# Fitting a nanobody to a LuxR-family regulator

A protein surface that mixes oily side chains with charges of both signs poses an awkward chemical problem. A binder gains by covering the nonpolar groups, but every charge it covers loses water and needs a partner in return. Our example is a site of helices and loops on a LuxR-family transcriptional regulator from Kutzneria sp., annotated as a maltose regulon positive regulatory protein. The sequence may represent only one domain.

Target sequence: MLDVGAARTAPCHDPAKPSVPRTPLEELSEREDEIARLVARGLTNRQVATHLGISPHTVNFHLRRIFRKLSITTRVRLGHLIAQVDSEHGTPVSR

The binder is a nanobody (VHH) of 116 residues.

Starting design: QVQLQESGGGLVQAGGSLRLSCAASGNTSSINYMGWYRQAPGKEREFVAGIRGGRTLYADSVKGRFTISRDNAKNTVYLQMNSLKPEDTAVYYCAARLRGEGDYYWGQGTQVTVSS

All structures and binding effects here are computed predictions, and none is an experimental finding. Residues are numbered sequentially along each chain, without an antibody numbering scheme.

In the starting model, the binder's framework residues Y37, R45, F47 and W106 cover target P18, V20 and T23. CDR1 and CDR3 meet around target E26, while CDR2 reaches from target L25 to D86. Each round alters the current lead, the best design so far, which at first is the starting design.

## Round 1: R97→S

R97→S is predicted to loosen the binder's hold on the target. In CDR3, R97 forms a salt bridge with target E26 and hydrogen-bonds to its backbone, while lying against the similarly charged R22. Serine would remove that possible repulsion, but it is too short and uncharged to replace the bridge. The variant has no reliable modelled position, so we can only infer that the E26 pairing is worth the awkward neighbor.

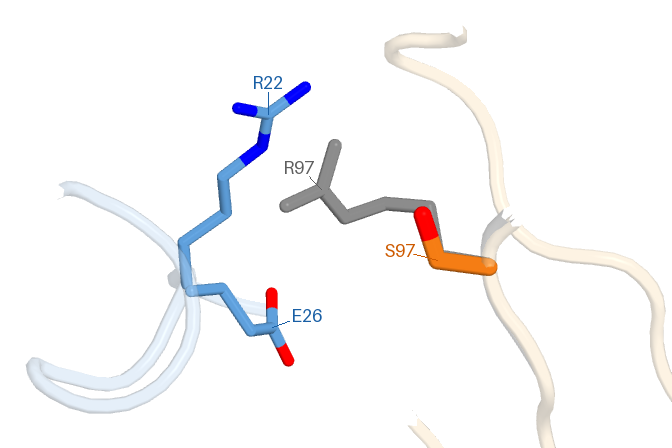
R97→S is overlaid on the earlier pose near target R22 and E26, with the old side chain gray, the new one orange and target residues blue. Dashes in these pictures mark polar contacts in a single prediction; the description keeps to bonds found in a majority of the models.

## Round 2: Y104→D

In the Y104→D variant, the predicted interaction is weakened, and its placement is uncertain. Tyrosine does double duty at this CDR3 position, covering target V20 and hydrogen-bonding to E26. Aspartate offers little nonpolar surface and would bring a negative charge toward a glutamate. Either could explain the loss.

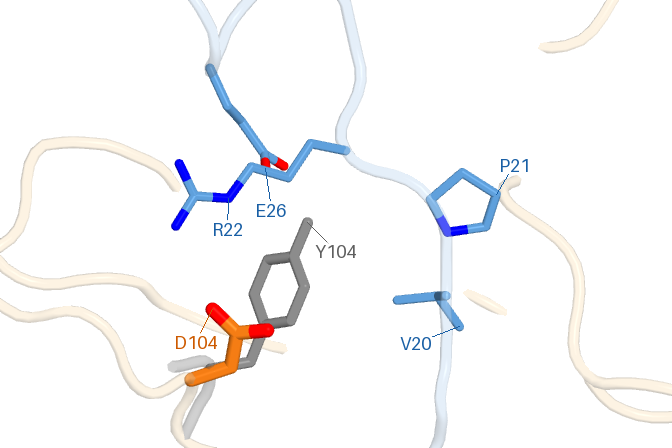
Y104→D is overlaid on the earlier pose beside target V20, P21, R22 and E26.

## Round 3: Y33→H/R52→D/T56→Y

Here is the call for Y33→H/R52→D/T56→Y: predicted binding is down. Y33 in CDR1 rests against target L25 and E26. In CDR2, R52 hydrogen-bonds to the backbone of target L25 and L28, and T56 pairs its backbone with that of D86. Aspartate cannot donate hydrogen bonds as arginine does, but with simultaneous changes and no dependable structure, we cannot assign blame.

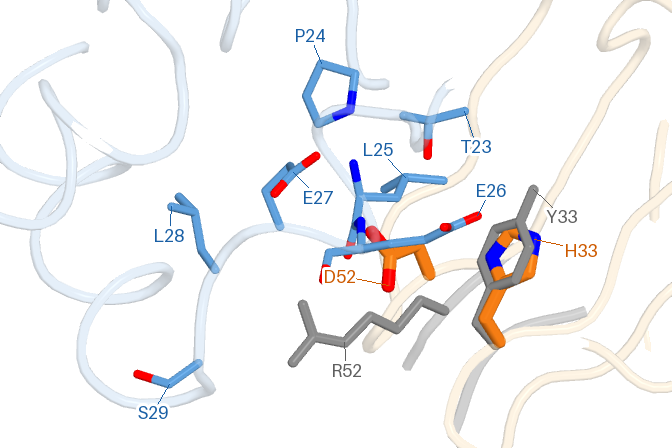
R52→D and Y33→H are overlaid on the earlier pose along target T23 to S29.

## Round 4: R52→P/T56→V/G102→L

Against the target, the R52→P/T56→V/G102→L form is expected to perform worse than the current lead. Proline removes R52's hydrogen-bonding side chain and constrains CDR2, while valine removes the hydroxyl at 56. In CDR3, leucine restricts a glycine whose backbone bonds to target R22. No convincing complex emerges to separate these effects.

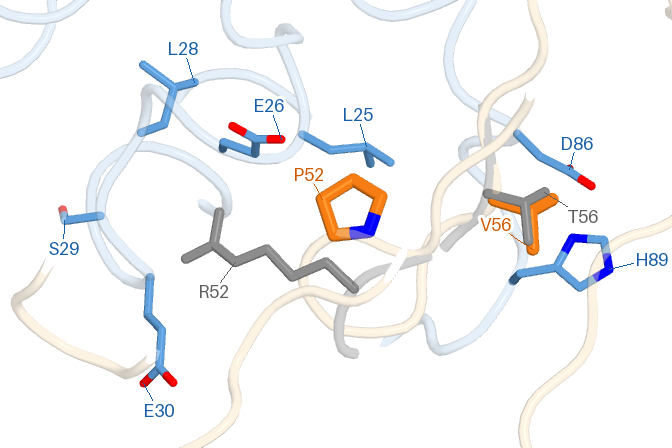
R52→P and T56→V are overlaid on the earlier pose, with target L25, E26, L28 and D86 among the residues drawn.

## Round 5: L57→F

My read on L57→F is a probable loss in predicted affinity. This CDR2 leucine nestles among target T23, L25, Q84 and V85. Phenylalanine is also hydrophobic, but larger and flatter. The variant cannot be placed with confidence, so a poor fit of the ring remains a hypothesis.

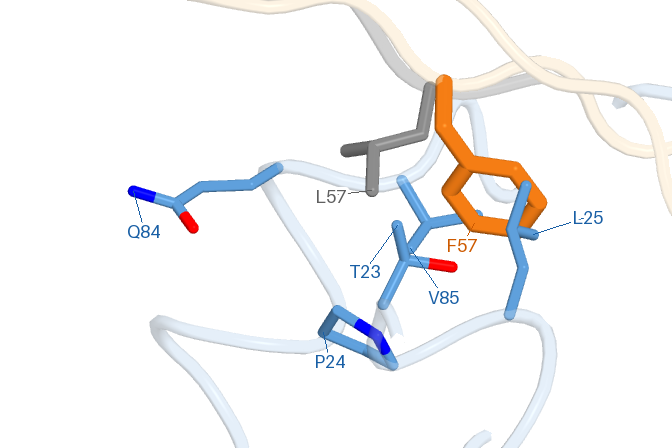
L57→F is overlaid on the earlier pose among target T23, P24, L25, Q84 and V85.

## Round 6: R55→G

R55→G leaves the modelled hold looser, with no settled binding position. R55 in CDR2 lies against target L25, R37 and V85 and forms a salt bridge with D33, although R37 shares its charge. Glycine gives up the bridge and the nonpolar contact together, so this round cannot tell us which matters.

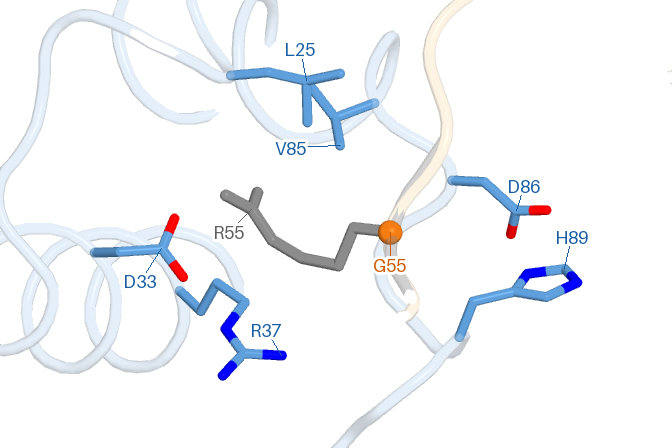
R55→G is overlaid on the earlier pose near target L25, D33, R37 and V85.

## Round 7: G53→Y

With G53→Y, the computed interaction is weakened. This CDR2 glycine makes no consistent contact with the target, and the variant's placement is unresolved, so contacts do not explain the result. A large ring may simply be hard to accommodate in this loop.

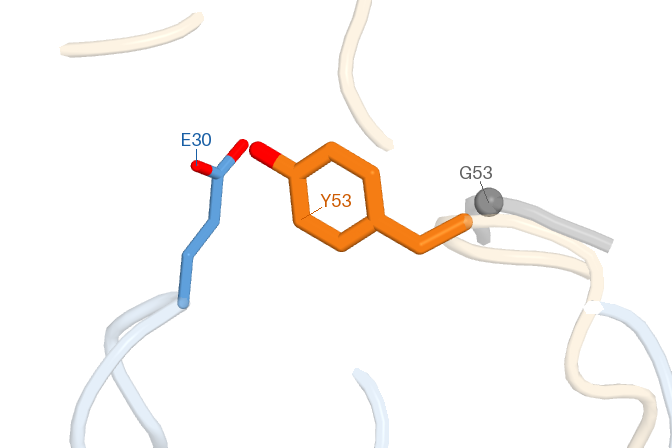
G53→Y is overlaid on the earlier pose near target E30.

## Round 8: L57→G

The call for L57→G is that predicted binding goes down, again without a trustworthy pose. Glycine removes the CDR2 side chain that sat among target T23, L25, Q84 and V85. Since phenylalanine also fares worse, we infer that this position prefers something of leucine's size and shape.

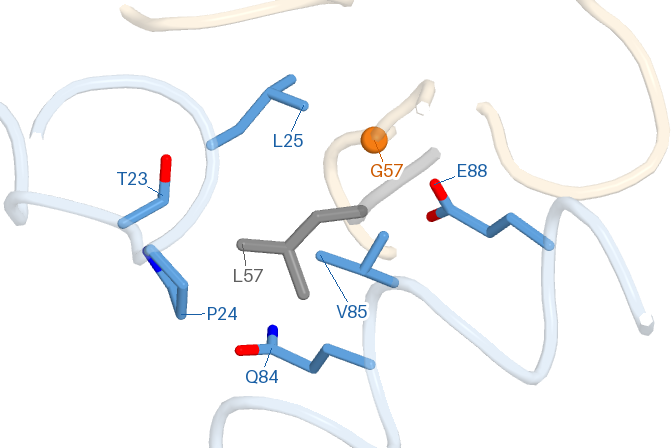
L57→G is shown with target T23, P24, L25, Q84 and V85.

## Round 9: I51→D/T56→R/R97→H

The I51→D/T56→R/R97→H form is predicted to perform worse than the current lead. In CDR2, I51 only grazes target L25, and T56 bonds to D86 through its backbone. Both become charged, while histidine at 97 is shorter than arginine and mostly neutral, a poor partner for target E26. That echoes round 1, but the complex is uncertain and any of the changes could be responsible.

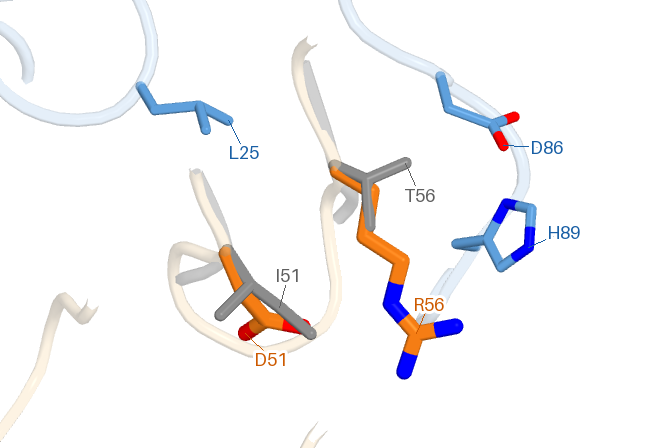
T56→R and I51→D are overlaid on the earlier pose near target L25, D86 and H89.

## Round 10: R55→N/R97→W/G102→R

For R55→N/R97→W/G102→R, the prediction points to a probable loss in affinity. The binder gives up the arginines that pair with target D33 and E26, and adds one at 102, beside target R22. The charges look less complementary, although without a reliable structure no single change can be faulted.

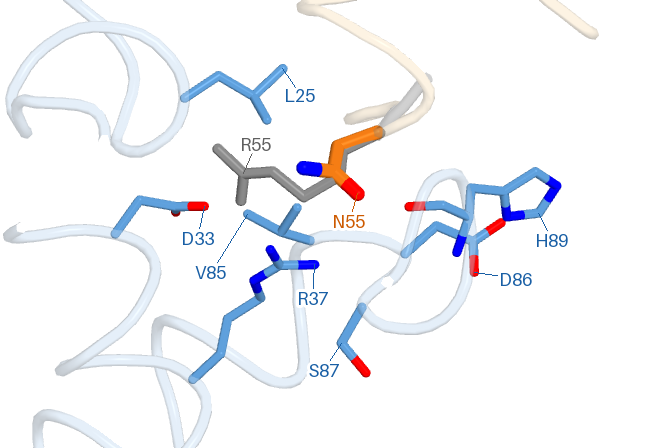
R55→N is overlaid on the earlier pose, with target L25, D33, R37 and V85 among the residues drawn.

## Round 11: R55→E

R55→E is expected to loosen the hold. Glutamate might pair with target R37, but it would also face D33, arginine's former partner, and put a charge near the nonpolar L25 and V85. The model finds no secure arrangement. Reversing the charge at this CDR2 position apparently does not suit its mixed surroundings.

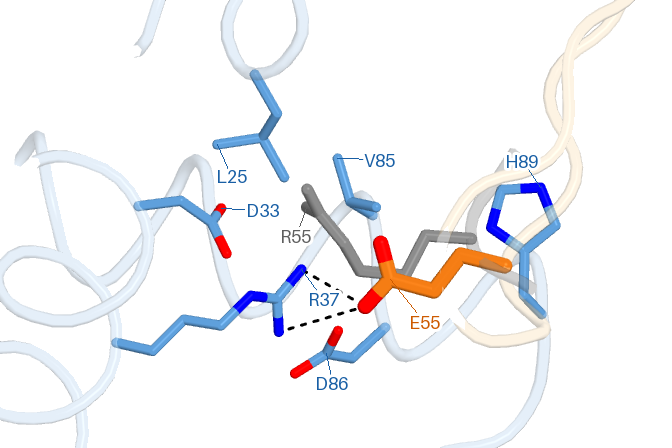
R55→E is shown with target L25, D33, R37 and V85.

## Round 12: R55→L

In the R55→L variant, the predicted interaction is strengthened, and this becomes the current lead. The binder shifts, and L55 settles against target L25, L78 and L81, a cluster of leucines. Binder R52 takes over the salt bridge with D33, and I51 reaches target A83, while L57 loses touch with T23.

Compare the side chains tried at 55. Glycine, asparagine (in combination) and glutamate all lack a substantial hydrophobic group. Leucine plausibly succeeds because it can join the cluster while another residue looks after D33.

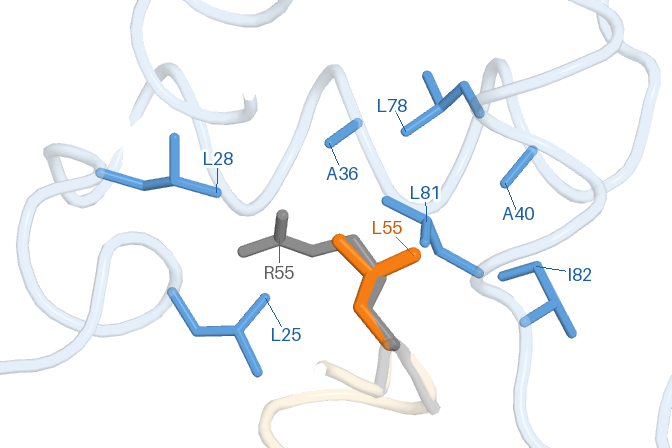
R55→L is shown with the old binder overlaid on the new pose, among target L25, L28, A36, A40, L78, L81 and I82.

## Round 13: G53→D/G54→V/G102→D

Here is the call for G53→D/G54→V/G102→D: predicted binding is up by a large margin, and all three changes join the current lead. In CDR2, G53 only brushed target R37, whereas D53 forms a salt bridge with it, despite lying near the negative D33. V54 keeps glycine's backbone hydrogen bond to target A83 and adds contact with A36, R37 and A40. In CDR3, D102 turns a marginal contact with target R22 into a salt bridge and a hydrogen bond from its own backbone.

Elsewhere, L55 gains target A36, and R52 loses its bond to the L25 backbone. Acids facing arginines and valine facing alanines all make chemical sense, but the credit belongs to the set.

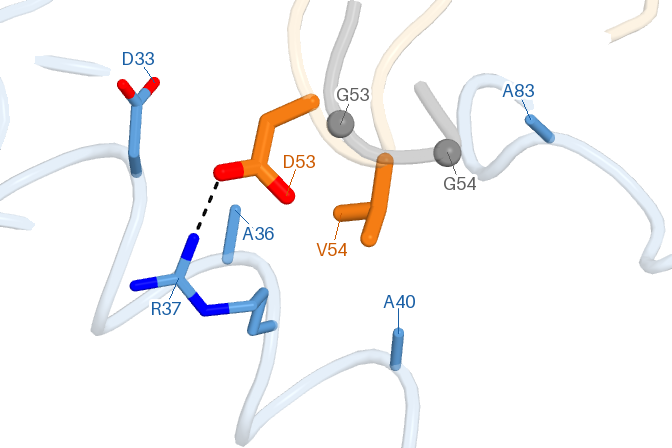
G54→V and G53→D are shown with target D33, A36, R37, A40 and A83.

## Round 14: Y33→W

Against the target, the Y33→W form is predicted to perform far worse than the current lead. The CDR1 tyrosine lies against target L25 and E26. Tryptophan stays aromatic but is bulkier and lacks the hydroxyl. No credible pose results, and we can only suspect that the space is closely matched to tyrosine.

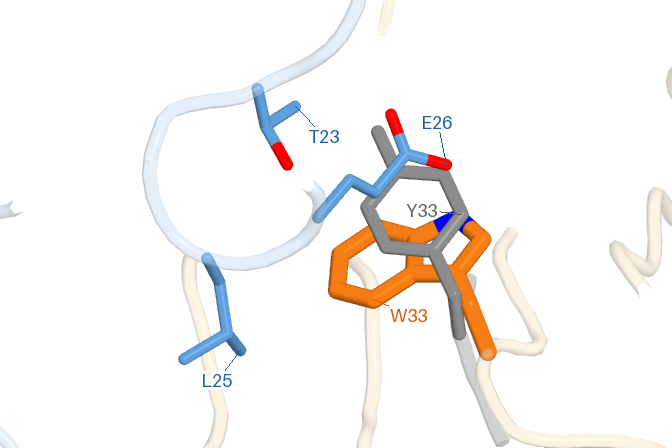
Y33→W is shown with target T23, L25 and E26.

## Round 15: I51→W

My read on I51→W is probably no real difference in predicted affinity, so the current lead keeps isoleucine. At this CDR2 position, isoleucine skims target L25 and A83. Tryptophan makes fuller contact with A83, but binder Y33 loses contact with L25. The gain and the loss may cancel.

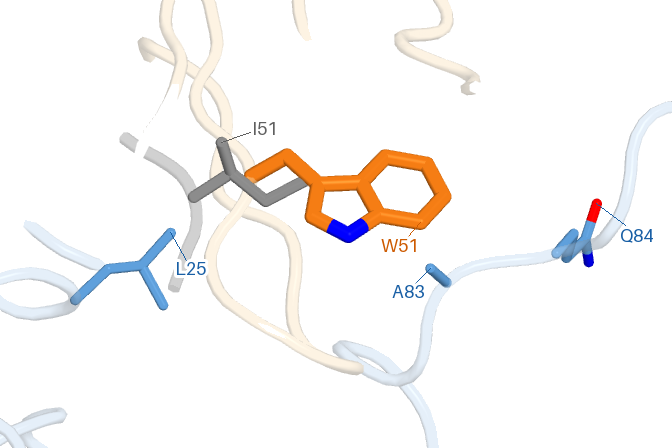
I51→W is shown with target L25, A83 and Q84.

## Round 16: Y33→R

Y33→R leaves the predicted hold far looser, and the binder's position is in doubt. An arginine near target E26 sounds attractive, but E26 already pairs with binder R97, and a flexible, charged chain is a poor substitute for the CDR1 ring. Together with round 14, this suggests that tyrosine's particular shape matters.

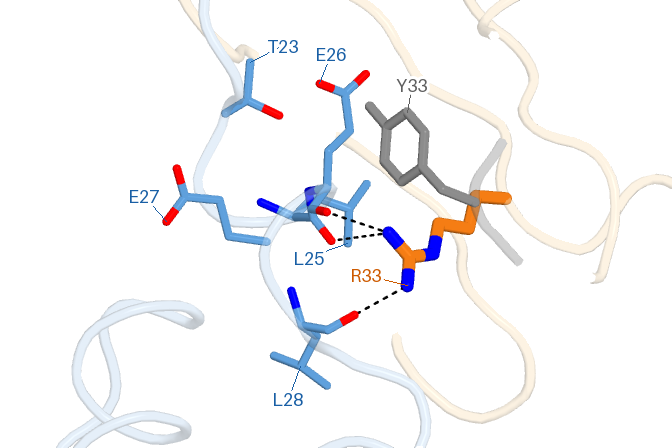
Y33→R is shown with target T23, L25, E26, E27 and L28.

## Round 17: T56→A

With T56→A, the modelled interaction is strengthened, and the change enters the current lead. By now, this CDR2 threonine touches target A83 and bonds to the L81 backbone through both its side chain and its own backbone. Alanine keeps only the backbone bond, and binder Y33 loses contact with target L25.

The gains lie in the binder's framework: S69 meets target Q84, while R70 and N72 form backbone-to-backbone hydrogen bonds with Q84 and D86, respectively. A smaller side chain may let this stretch of target lie along the nanobody. The larger residues tried at 56 fit that idea, though they came with other changes and an earlier pose.

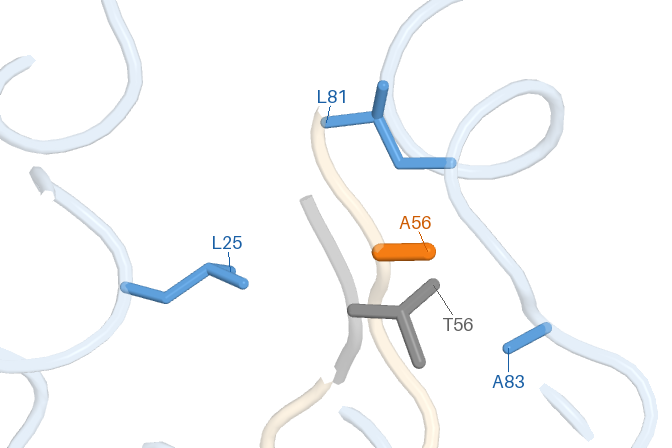
T56→A is shown with target L25, L81 and A83.

## Round 18: D103→L

The call for D103→L is that predicted binding stays about flat, and the change is not kept. In CDR3, D103 forms a salt bridge with target K17, which leucine trades for a glancing contact with C12. We infer that this bridge adds little, as is common for charge pairs exposed to water.

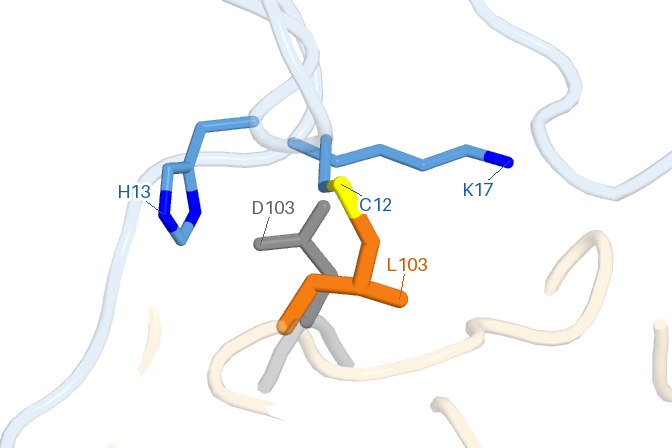
D103→L is shown with target C12, H13 and K17.

## The resulting design

The best design overall comes from round 17 and carries G53→D/G54→V/R55→L/T56→A/G102→D. It is predicted to bind far better than the starting design, and its interface is modelled with confidence.

Final design: QVQLQESGGGLVQAGGSLRLSCAASGNTSSINYMGWYRQAPGKEREFVAGIRDVLALYADSVKGRFTISRDNAKNTVYLQMNSLKPEDTAVYYCAARLRGEDDYYWGQGTQVTVSS

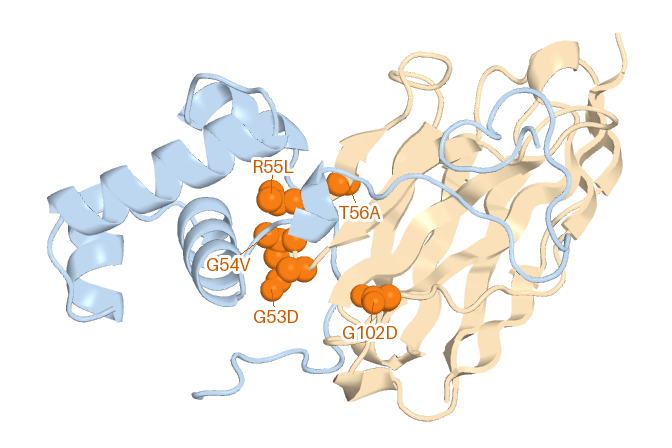
The whole final complex is shown with the target pale blue, the binder pale orange and the side chains that differ from the start as orange spheres.

## What this target asks of a binder

The predictions favor a CDR2 with moderately sized aliphatic side chains. Binder L55 lies against target A36, L78, L81 and I82, and L57 against P24, L25 and L81. Alanine is favored at 56, where the backbone supplies the bond to target L81, and it comes with framework pairing along Q84 to D86.

Around these contacts, the predictions favor matched charges: binder R97 with target E26, R52 with D33, D53 with R37 and D102 with R22. The two aspartates are supported only as a set with V54, which covers target A36 and R37. Keep the binder's tyrosines at 33 and 104, both beside target E26, and the framework's cover over P18, V20 and T23.

The predictions argue against tryptophan or arginine at 33, tyrosine at 53, glycine or glutamate at 55, phenylalanine or glycine at 57, serine at 97 and aspartate at 104. Positions 51 and 103 appear more forgiving, though the larger hydrophobic residues tried there bring no predicted gain.